# A helical minibinder for an archaeal fibrillarin-like methyltransferase

The starting design is a 72-residue minibinder with a short leading loop and two helices: MRRLVEGLSEEERERLAELLEELFEIQEARVRGPGYREYERTYSPEEAAEKVERAIERARAYIDEDIEELRA

Its target is the fibrillarin-like rRNA/tRNA 2'-O-methyltransferase from Archaea: MKPTDYFNVFEHRGSLYTKNLVNVSHFGEKILRIGGIEYRHWDPYRSKLSASIKKGLKNFPFEENSRILYLGASFGNTVSFLSDICTSGKIFAIEISYKPFSSLLEISKIRKNIFPIFDDASYPENYAYLLEEIDILYQDIAQKNQVDIFLKNVRFFKPKISFLALKTRAIDAFSQPEDVMRRERKKIDGVIETIKLDPYSIGHYMMVVKH

The predicted pose of the binder on its target:
């Protein structure tokens, strides 16, 4: 098990791992125990941030004490790996759907650096009072208006840097994904990195945005 | 709130009510506890706690009594 250039991210035989903060597995992921330390496999097919690393992500701003606003947390998979990375940080995780949210809430009872919020990311004014100052915004939402949601939350919370997992087919299923990406990217000031997530997430891009 | 509960079965609504009670208790304790910071916000800890309490009341009304009671 060997450290990578990505803070608190480890590598073993070409696969990414994080040190398990809580010694509980949530998603049936592969577990390796080495020297009394439990490592969780971070599957790029199940996490777009992991896929971004496998595709050569250059900007990885997560630190031990990072405060993250996570939009579209779903079942909490990627959030749980960020919990392993940002061990003394805070992750405010927004999810609109009941079934994924119930999973996220159960995880947060064990992972005390996760703060789940059952709400619609389209309306940041409705959950702002629950947050602290944030450093990083991360969005993974499969709606047609995902860029508008992103820009509204960026304007509202003013993070230093943001990640947008762009789902081109949710925006425009008829145009080529690259054409959709280029069109949507023009709407966003400060994009410093764009990563094609194929083959891990076909038709998806990760954009890193500096503010 | 309607979008958050729309289409749920009676069993799912009951489970959601339990989850929301837990969530709002955690949120209220956090906004009332030491370390909650208010710089650059318009809300005091007391105002934030009131918002959590009202959110709990509204969620319970939607889940326990069905939307019909709220319309009567």
């Amino acid at each position: 098990m060997k450290p990578t250039d990505y803070f608190n991210v480890f590598e073993h035989r070409g696969s990414l791992y994080t040190k398990n903060l809580v010694n509980v597995s949530h998603f049936g992921e592969k577990i390796l125990r080495i020297g009394g330390i439990e490592y969780r496999h971070w599957d790029p097919y199940r996490s777009k941030l992991s896929a971004s690393i496998k595709k050569g992500l250059k900007n990885f701003p997560f630190e031990e004490n990072s405060r993250i606003l996570y939009l579209g947390a779903s079942f909490g998979n990627t959030v749980s790996f960020l919990s392993d990375i940002c061990t003394s940080g805070k992750i405010f995780a927004i999810e609109i759907s009941y079934k994924p949210f119930s999973s996220l809430l159960e995880i947060s009872k064990i992972r005390k650096n996760i703060f789940p919020i059952f709400d619609d990311a389209s309306y940041p004014e409705n959950y702002a009072y629950l947050l602290e100052e944030i450093d990083i915004l991360y969005q993974d939402i499969a709606q047609k208006n995902q860029v508008d949601i992103f820009l509204k939350n960026v304007r509202f919370f003013k993070p230093k840097i943001s990640f947008l997992a762009l789902k081109t087919r949710a925006i425009d299923a008829f145009s080529q994904p690259e054409d959709v990406m280029r069109r949507e990217r023009k709407k966003i000031d400060g994009v410093i990195e764009t990563i094609k997530l194929d083959p891990y997430s076909i038709g998806h891009y990760m954009m890193v945005v500096k503010h | 709130m309607r979008r958050l509960v729309e289409g749920l079965s009676e069993e799912e609504r009951e489970r959601l009510a339990e989850l929301l009670e837990e969530l709002f208790e955690i949120q209220e304790a956090r906004v009332r506890g030491p370390g909650y910071r208010e710089y650059e916000r318009t809300y005091s800890p007391e105002e934030a706690a009131e918002k959590v309490e009202r959110a709990i009341e509204r969620a319970r009304a939607y889940i326990d009594e069905d939307i019909e009671e709220l319309r009567a």

Every structure and outcome described here is computed rather than measured.

The binder sits on the target through its loop and first helix. Its leucines L4, L8, L16, L19, L20 and L23 cover a hydrophobic patch formed by target I96, Y98, F101, L105 and F118. Alongside, binder E12, R15 and E22 form salt bridges with target K99, E106 and K109, respectively. Farther along the helix, binder Q27, R30 and Y36 meet a second region around target F115, Y129, L130 and E132.

Each mutant is compared with the parent sequence, meaning the best design so far.

## L8→M, E12→F, L19→T and E22→V

With L8→M, E12→F, L19→T and E22→V, predicted affinity decreases. In the parent sequence, the first three positions all touch target Y98, and the two glutamates pair with target K99 and K109. The mutant cannot be placed reliably on the target. Removing both charges may contribute, as may putting a small, polar threonine against the hydrophobic patch.

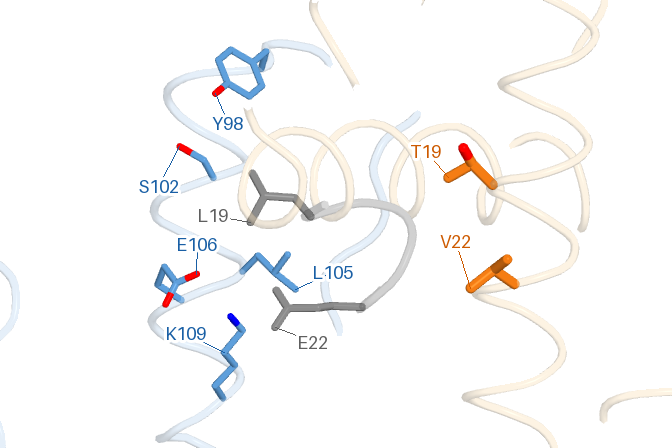
L19→T and E22→V are overlaid near target Y98, S102, L105, E106 and K109, with old side chains gray, new ones orange and target residues blue. These views use one predicted model apiece and draw its polar contacts as dashes; the text goes by what most predictions agree on, which may be fewer bonds.

## R13→K and Y39→L

The mutant carrying R13→K and Y39→L ranks worse. Binder R13 has no lasting contact with the target, and Y39 only grazes target E133. No dependable binding arrangement emerges for the mutant, and such sparse contacts do not explain why.

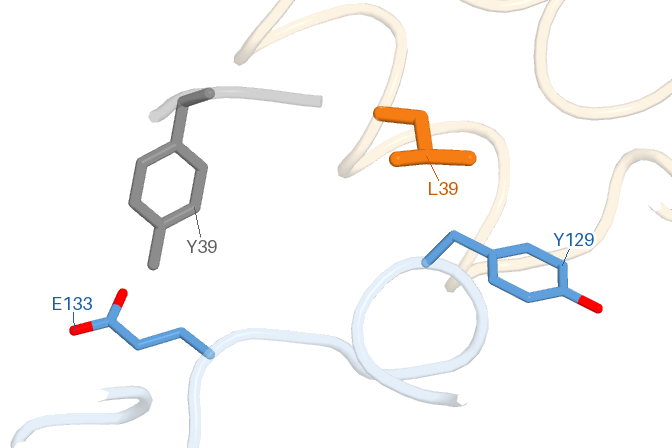
An overlay shows Y39→L beside target Y129 and E133.

## L23→M and Y39→F

Combining L23→M with Y39→F is expected to hurt. Binder L23 rests against target F101, and flexible methionine may fit there less well than branched leucine. However, the mutant's placement is uncertain, and the loss of the hydroxyl at binder position 39 could also matter.

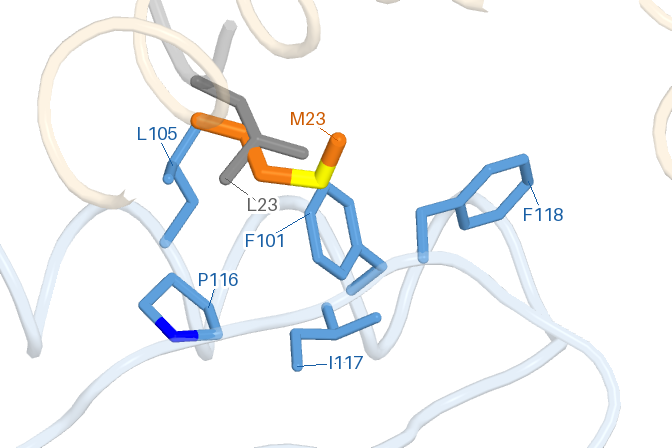
L23→M is shown among target F101, L105, P116, I117 and F118.

## E12→G and Q27→Y

Predicted binding is reduced by E12→G and Q27→Y. Glycine removes the side chain that meets target Y98 and K99, and it tends to destabilize helices. Tyrosine adds a bulky ring where binder Q27 lies against target L130. Either could be responsible, but there is no trustworthy model of the new contacts.

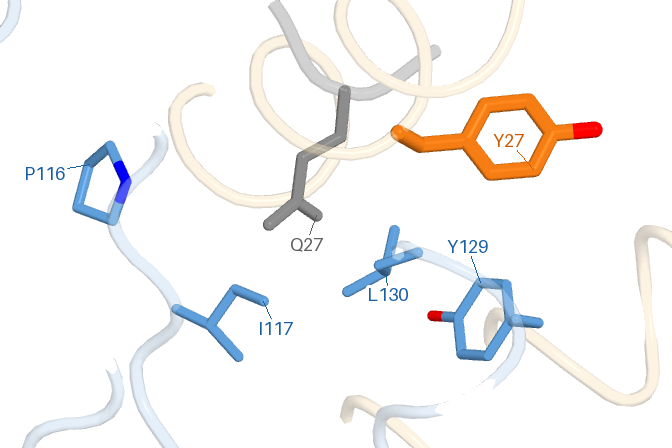
Q27→Y is overlaid near target P116, I117, Y129 and L130.

## Y39→H and Y62→R

With Y39→H and Y62→R, predicted affinity increases greatly, and this mutant becomes the parent sequence. Where binder Y39 only brushes target E133, H39 lies against target E132 and hydrogen bonds to it. Binder position 62, previously without a steady partner, now lightly touches target I96 and F118.

The binder also shifts and engages its second helix. The backbones of K51 and V52 hydrogen bond to target Y129, and A59 meets target F118, while E12 and L16 lose contact with target Y98 and F118, respectively. Using both helices may explain the gain, though neither change can be credited alone.

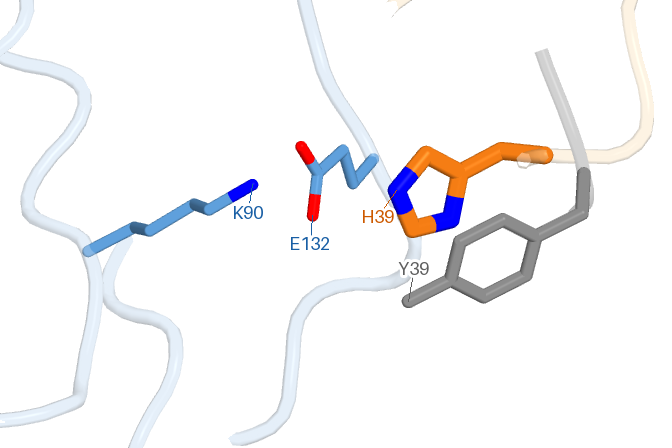
An overlay shows Y39→H beside target K90 and E132.

## I26→W, H39→R, K51→F and V52→Y

Together, I26→W, H39→R, K51→F and V52→Y are predicted to be damaging. The binder moves, and W26 reaches target F115. R39 still touches target E132, and F51 and Y52 still touch target Y129, but all three positions lose their hydrogen bonds. The added aromatic surface apparently fails to make up for those polar interactions.

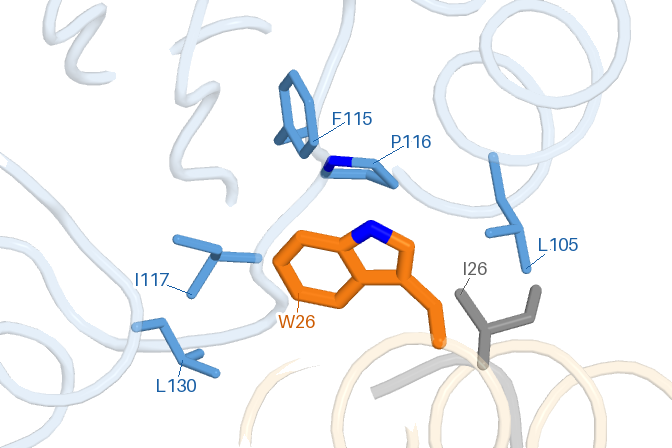
I26→W is shown with target L105, F115, P116, I117 and L130.

## L19→V and L23→N

The pair L19→V and L23→N ranks far worse. In the parent sequence both leucines contact target F101, and L19 also reaches target S102 and L105. The mutant finds no convincing placement. Valine is shorter and asparagine is polar, so together they probably cover this hydrophobic surface poorly.

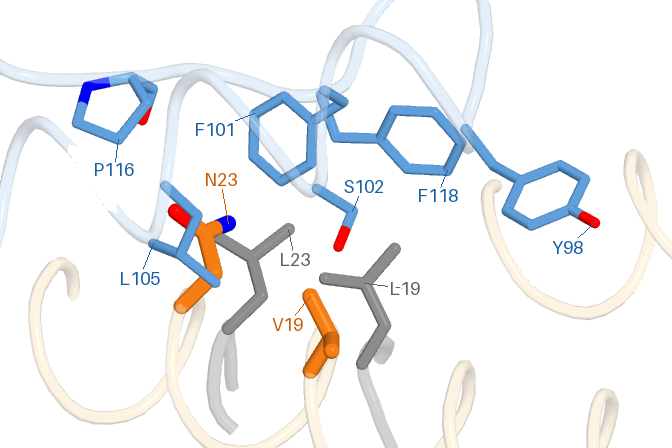
L19→V and L23→N appear with target Y98, F101, S102, L105, P116 and F118.

## L16→V and R58→A

Predicted affinity decreases with L16→V and R58→A. Valine keeps the contact with target Y98, but alanine cannot replace the salt bridge from binder R58 to target D119. The hydrogen bond from the V52 backbone to target Y129 also disappears, suggesting a less secure second helix.

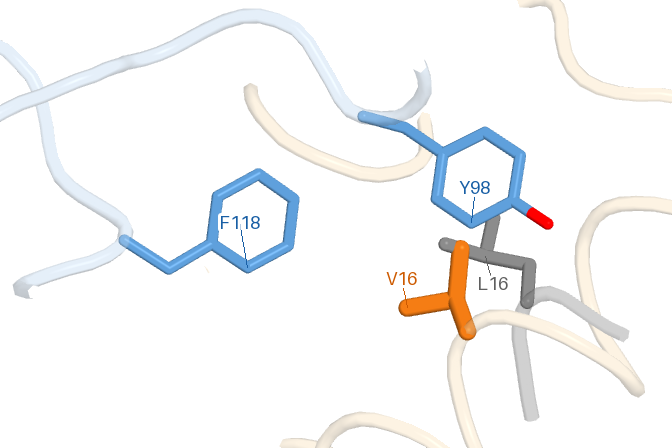
L16→V is shown beside target Y98 and F118.

## V31→L, H39→Y, E40→L and E69→N

Predicted binding is greatly improved by V31→L, H39→Y, E40→L and E69→N, and all four are carried forward. The restored Y39 lies against target E132 and E133 without histidine's hydrogen bond. Binder position 31 still only skims target Y129 and L130, and positions 40 and 69 have no steady contact before or after.

The binder shifts again, bringing E12 and L19 back onto target Y98 and L16 onto target F118. This reseating may matter more than the contacts of the changed residues. Since tyrosine returns while R62 stays, H39 is evidently not required for a high ranking.

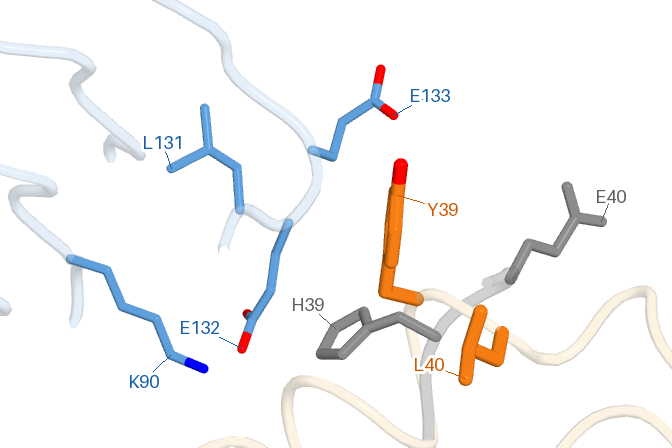
H39→Y and E40→L appear with target K90, L131, E132 and E133.

## G35→R and Y36→A

Introducing G35→R and Y36→A is expected to hurt badly. In the parent sequence, Y36 hydrogen bonds to the backbone of target Y129 and, through its own backbone, to target E132. A36 does neither. R35 gains a hydrogen bond to the backbone of target L131, but this seems a poor exchange, especially as binder L8 and E12 also leave target Y98.

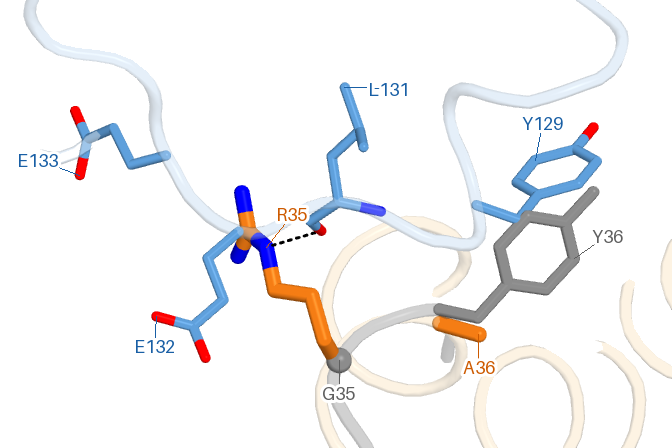
G35→R and Y36→A are overlaid near target Y129, L131, E132 and E133.

## R30→E and Y36→S

With R30→E and Y36→S, predicted affinity decreases sharply. Binder R30 lies across target F92 and F115, hydrogen bonds to the target's L130 backbone and pairs with its E132. The mutant's position is unresolved, but glutamate would plausibly repel that acidic partner, and serine is probably too short to stand in for Y36.

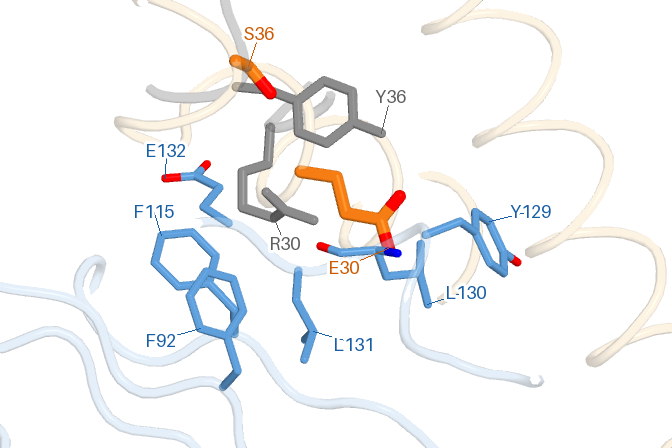
R30→E and Y36→S are overlaid near target F92, F115, Y129, L130 and E132.

## E12→L and L23→F

The mutant with E12→L and L23→F ranks far worse. L12 loses the salt bridge to target K99 and hardly reaches target Y98, which binder L8 also leaves. F23 stays on target F101 but trades target P116 for I117 and F118. The lost charge pair or the larger ring may unsettle the helix, so more hydrophobic surface need not mean a better fit.

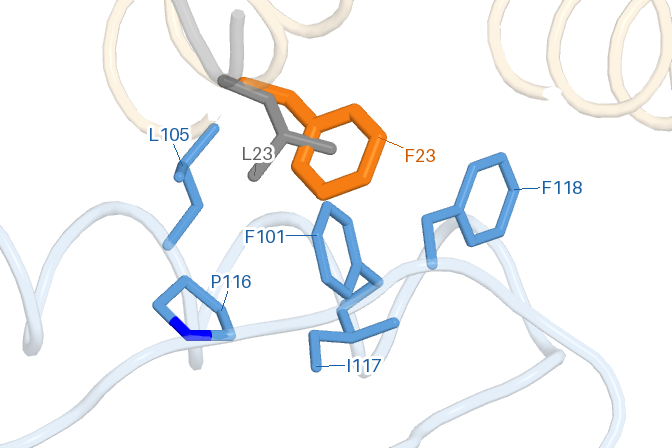
L23→F is shown among target F101, L105, P116, I117 and F118.

## Q27→M and G35→H

Q27→M and G35→H are predicted to be strongly damaging as a pair. M27 preserves the contact with target L130, and H35 adds hydrogen bonds to the target backbone at L130 and L131. However, binder Y36 loses both of its hydrogen bonds, and binder E38 approaches the similarly charged target E132. A side chain in place of glycine may displace the neighbouring tyrosine.

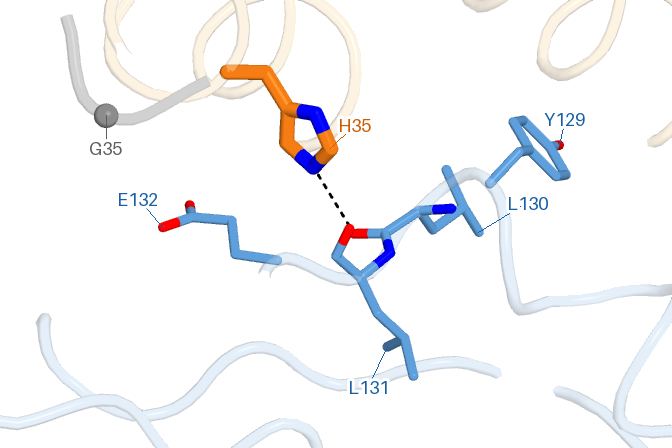
An overlay shows G35→H beside target Y129, L130, L131 and E132.

## L19→I and Y36→R

Predicted binding is much reduced with L19→I and Y36→R, and the complex cannot be modelled with confidence. Isoleucine branches closer to the backbone than leucine and may fit less well against target Y98, S102 and L105. Arginine, for its part, may not reproduce tyrosine's hydrogen bond to target Y129.

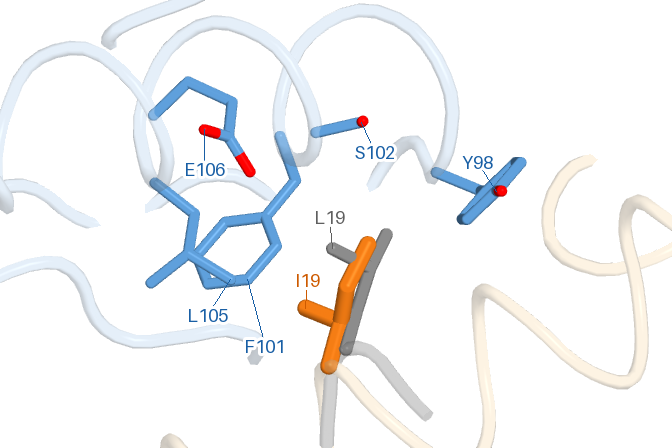
L19→I appears with target Y98, F101, S102, L105 and E106.

## Y36→G and Y39→I

The combination of Y36→G and Y39→I ranks far worse. G36 loses the hydrogen bonds to target Y129 and E132, while I39 keeps contact with target E132 but not E133. Other contacts hold, which points to a local cause and fits an anchoring role for binder Y36.

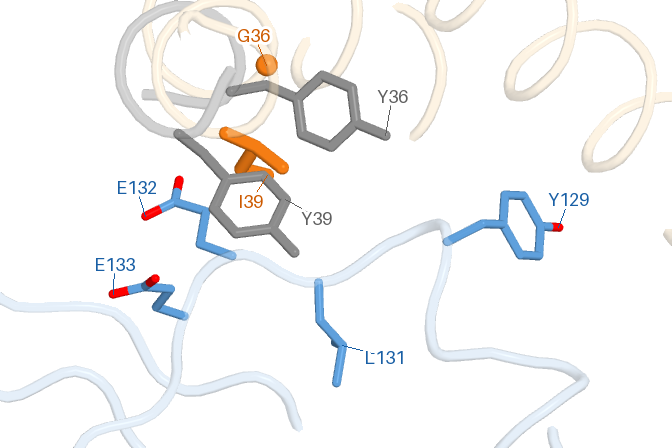
Y36→G and Y39→I are shown with target Y129, L131, E132 and E133.

## L19→K, R30→F, Y39→L and A61→K

Predicted affinity decreases steeply with L19→K, R30→F, Y39→L and A61→K. No reliable complex is obtained, so only the old contacts offer clues. K19 would bring a charge to the hydrophobic patch, and F30 cannot make arginine's polar bonds to target L130 and E132. L39 removes a ring from beside target E132 and E133, while binder A61 has no steady contact to lose.

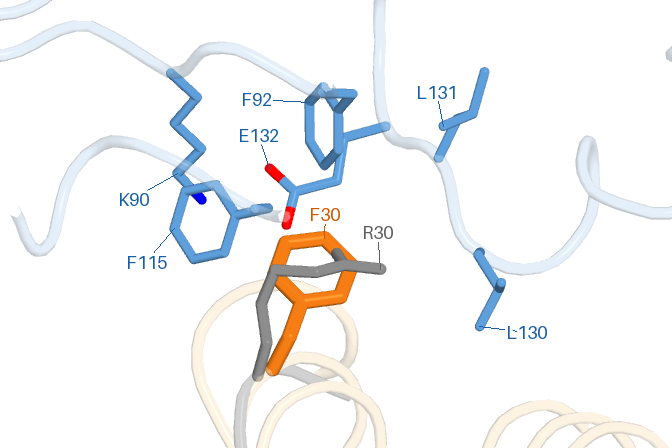
R30→F is overlaid near target K90, F92, F115, L130 and E132.

## E10→P and D66→I

E10→P with D66→I is predicted to be advantageous, and both changes are kept. Binder D66 has no steady partner, whereas I66 rests against target F118, a natural match for a nonpolar side chain. Binder position 10 stays out of the interface, though proline may suit the beginning of a helix.

Elsewhere, binder R3 gains a hydrogen bond to target Q143, and R15 meets target Y98, while R30 gives up its links to target F92, L130 and E132. Fuller coverage of the hydrophobic patch may explain the gain, but the two changes are not tested separately.

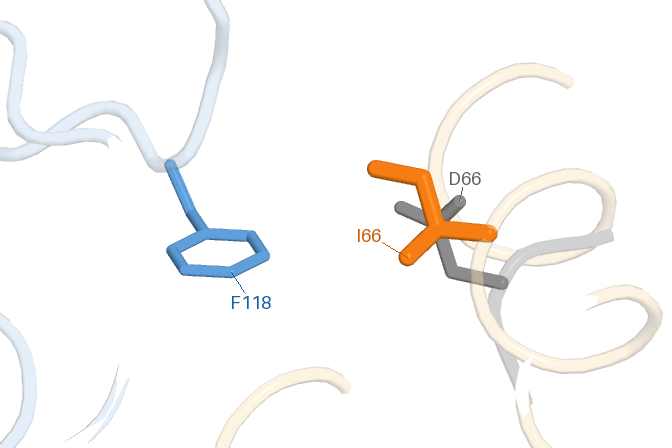
D66→I is shown beside target F118.

## The resulting design

The best design overall is: MRRLVEGLSPEERERLAELLEELFEIQEARLRGPGYREYLRTYSPEEAAEKVERAIERARARIDEIIENLRA

It carries E10→P, V31→L, E40→L, Y62→R, D66→I and E69→N. It ranks far better than the starting design, and its interface is predicted with confidence. Binder R30 now lies against target K112 and F115 and hydrogen bonds to the target backbone at S108 and I114. On the second helix, R58 meets target Y129, and R62 forms a salt bridge with target D119.

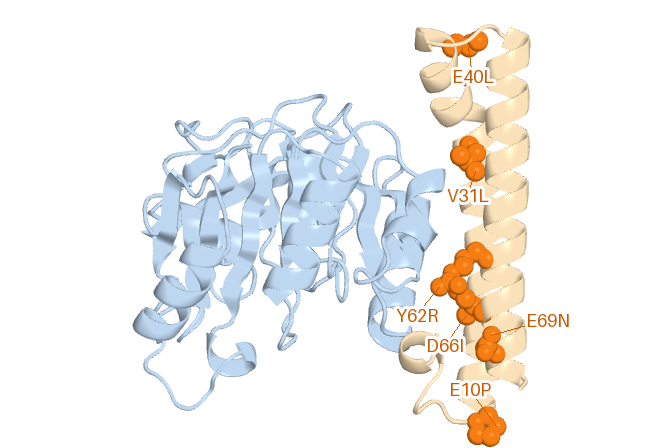
The whole complex is shown with the target pale blue, the binder pale orange and side chains that differ from the start as orange spheres.

## What this target wants from a binder

The predictions favor a leucine-rich face over target Y98, F101, L105 and F118, centred on binder L16, L19, L20 and L23. They also favor support from the second helix, with arginines at 58 and 62 and a nonpolar residue at 66 against target F118. Toward target F115 and Y129, they favor keeping binder R30, which combines packing with hydrogen bonding, along with the small G35 and aromatic Y36. Every mutant lacking Y36 ranks far worse, although it is not among the best design's main contacts.

The predictions argue against polar, charged or beta-branched residues at binder position 19, replacing L23 or R30, adding bulk at 35 and removing the glutamate at 12. Because the changes come in groups, each of these preferences is an inference. New contacts appear in lower-ranked mutants too, so each is best weighed against what the rest of the interface gives up.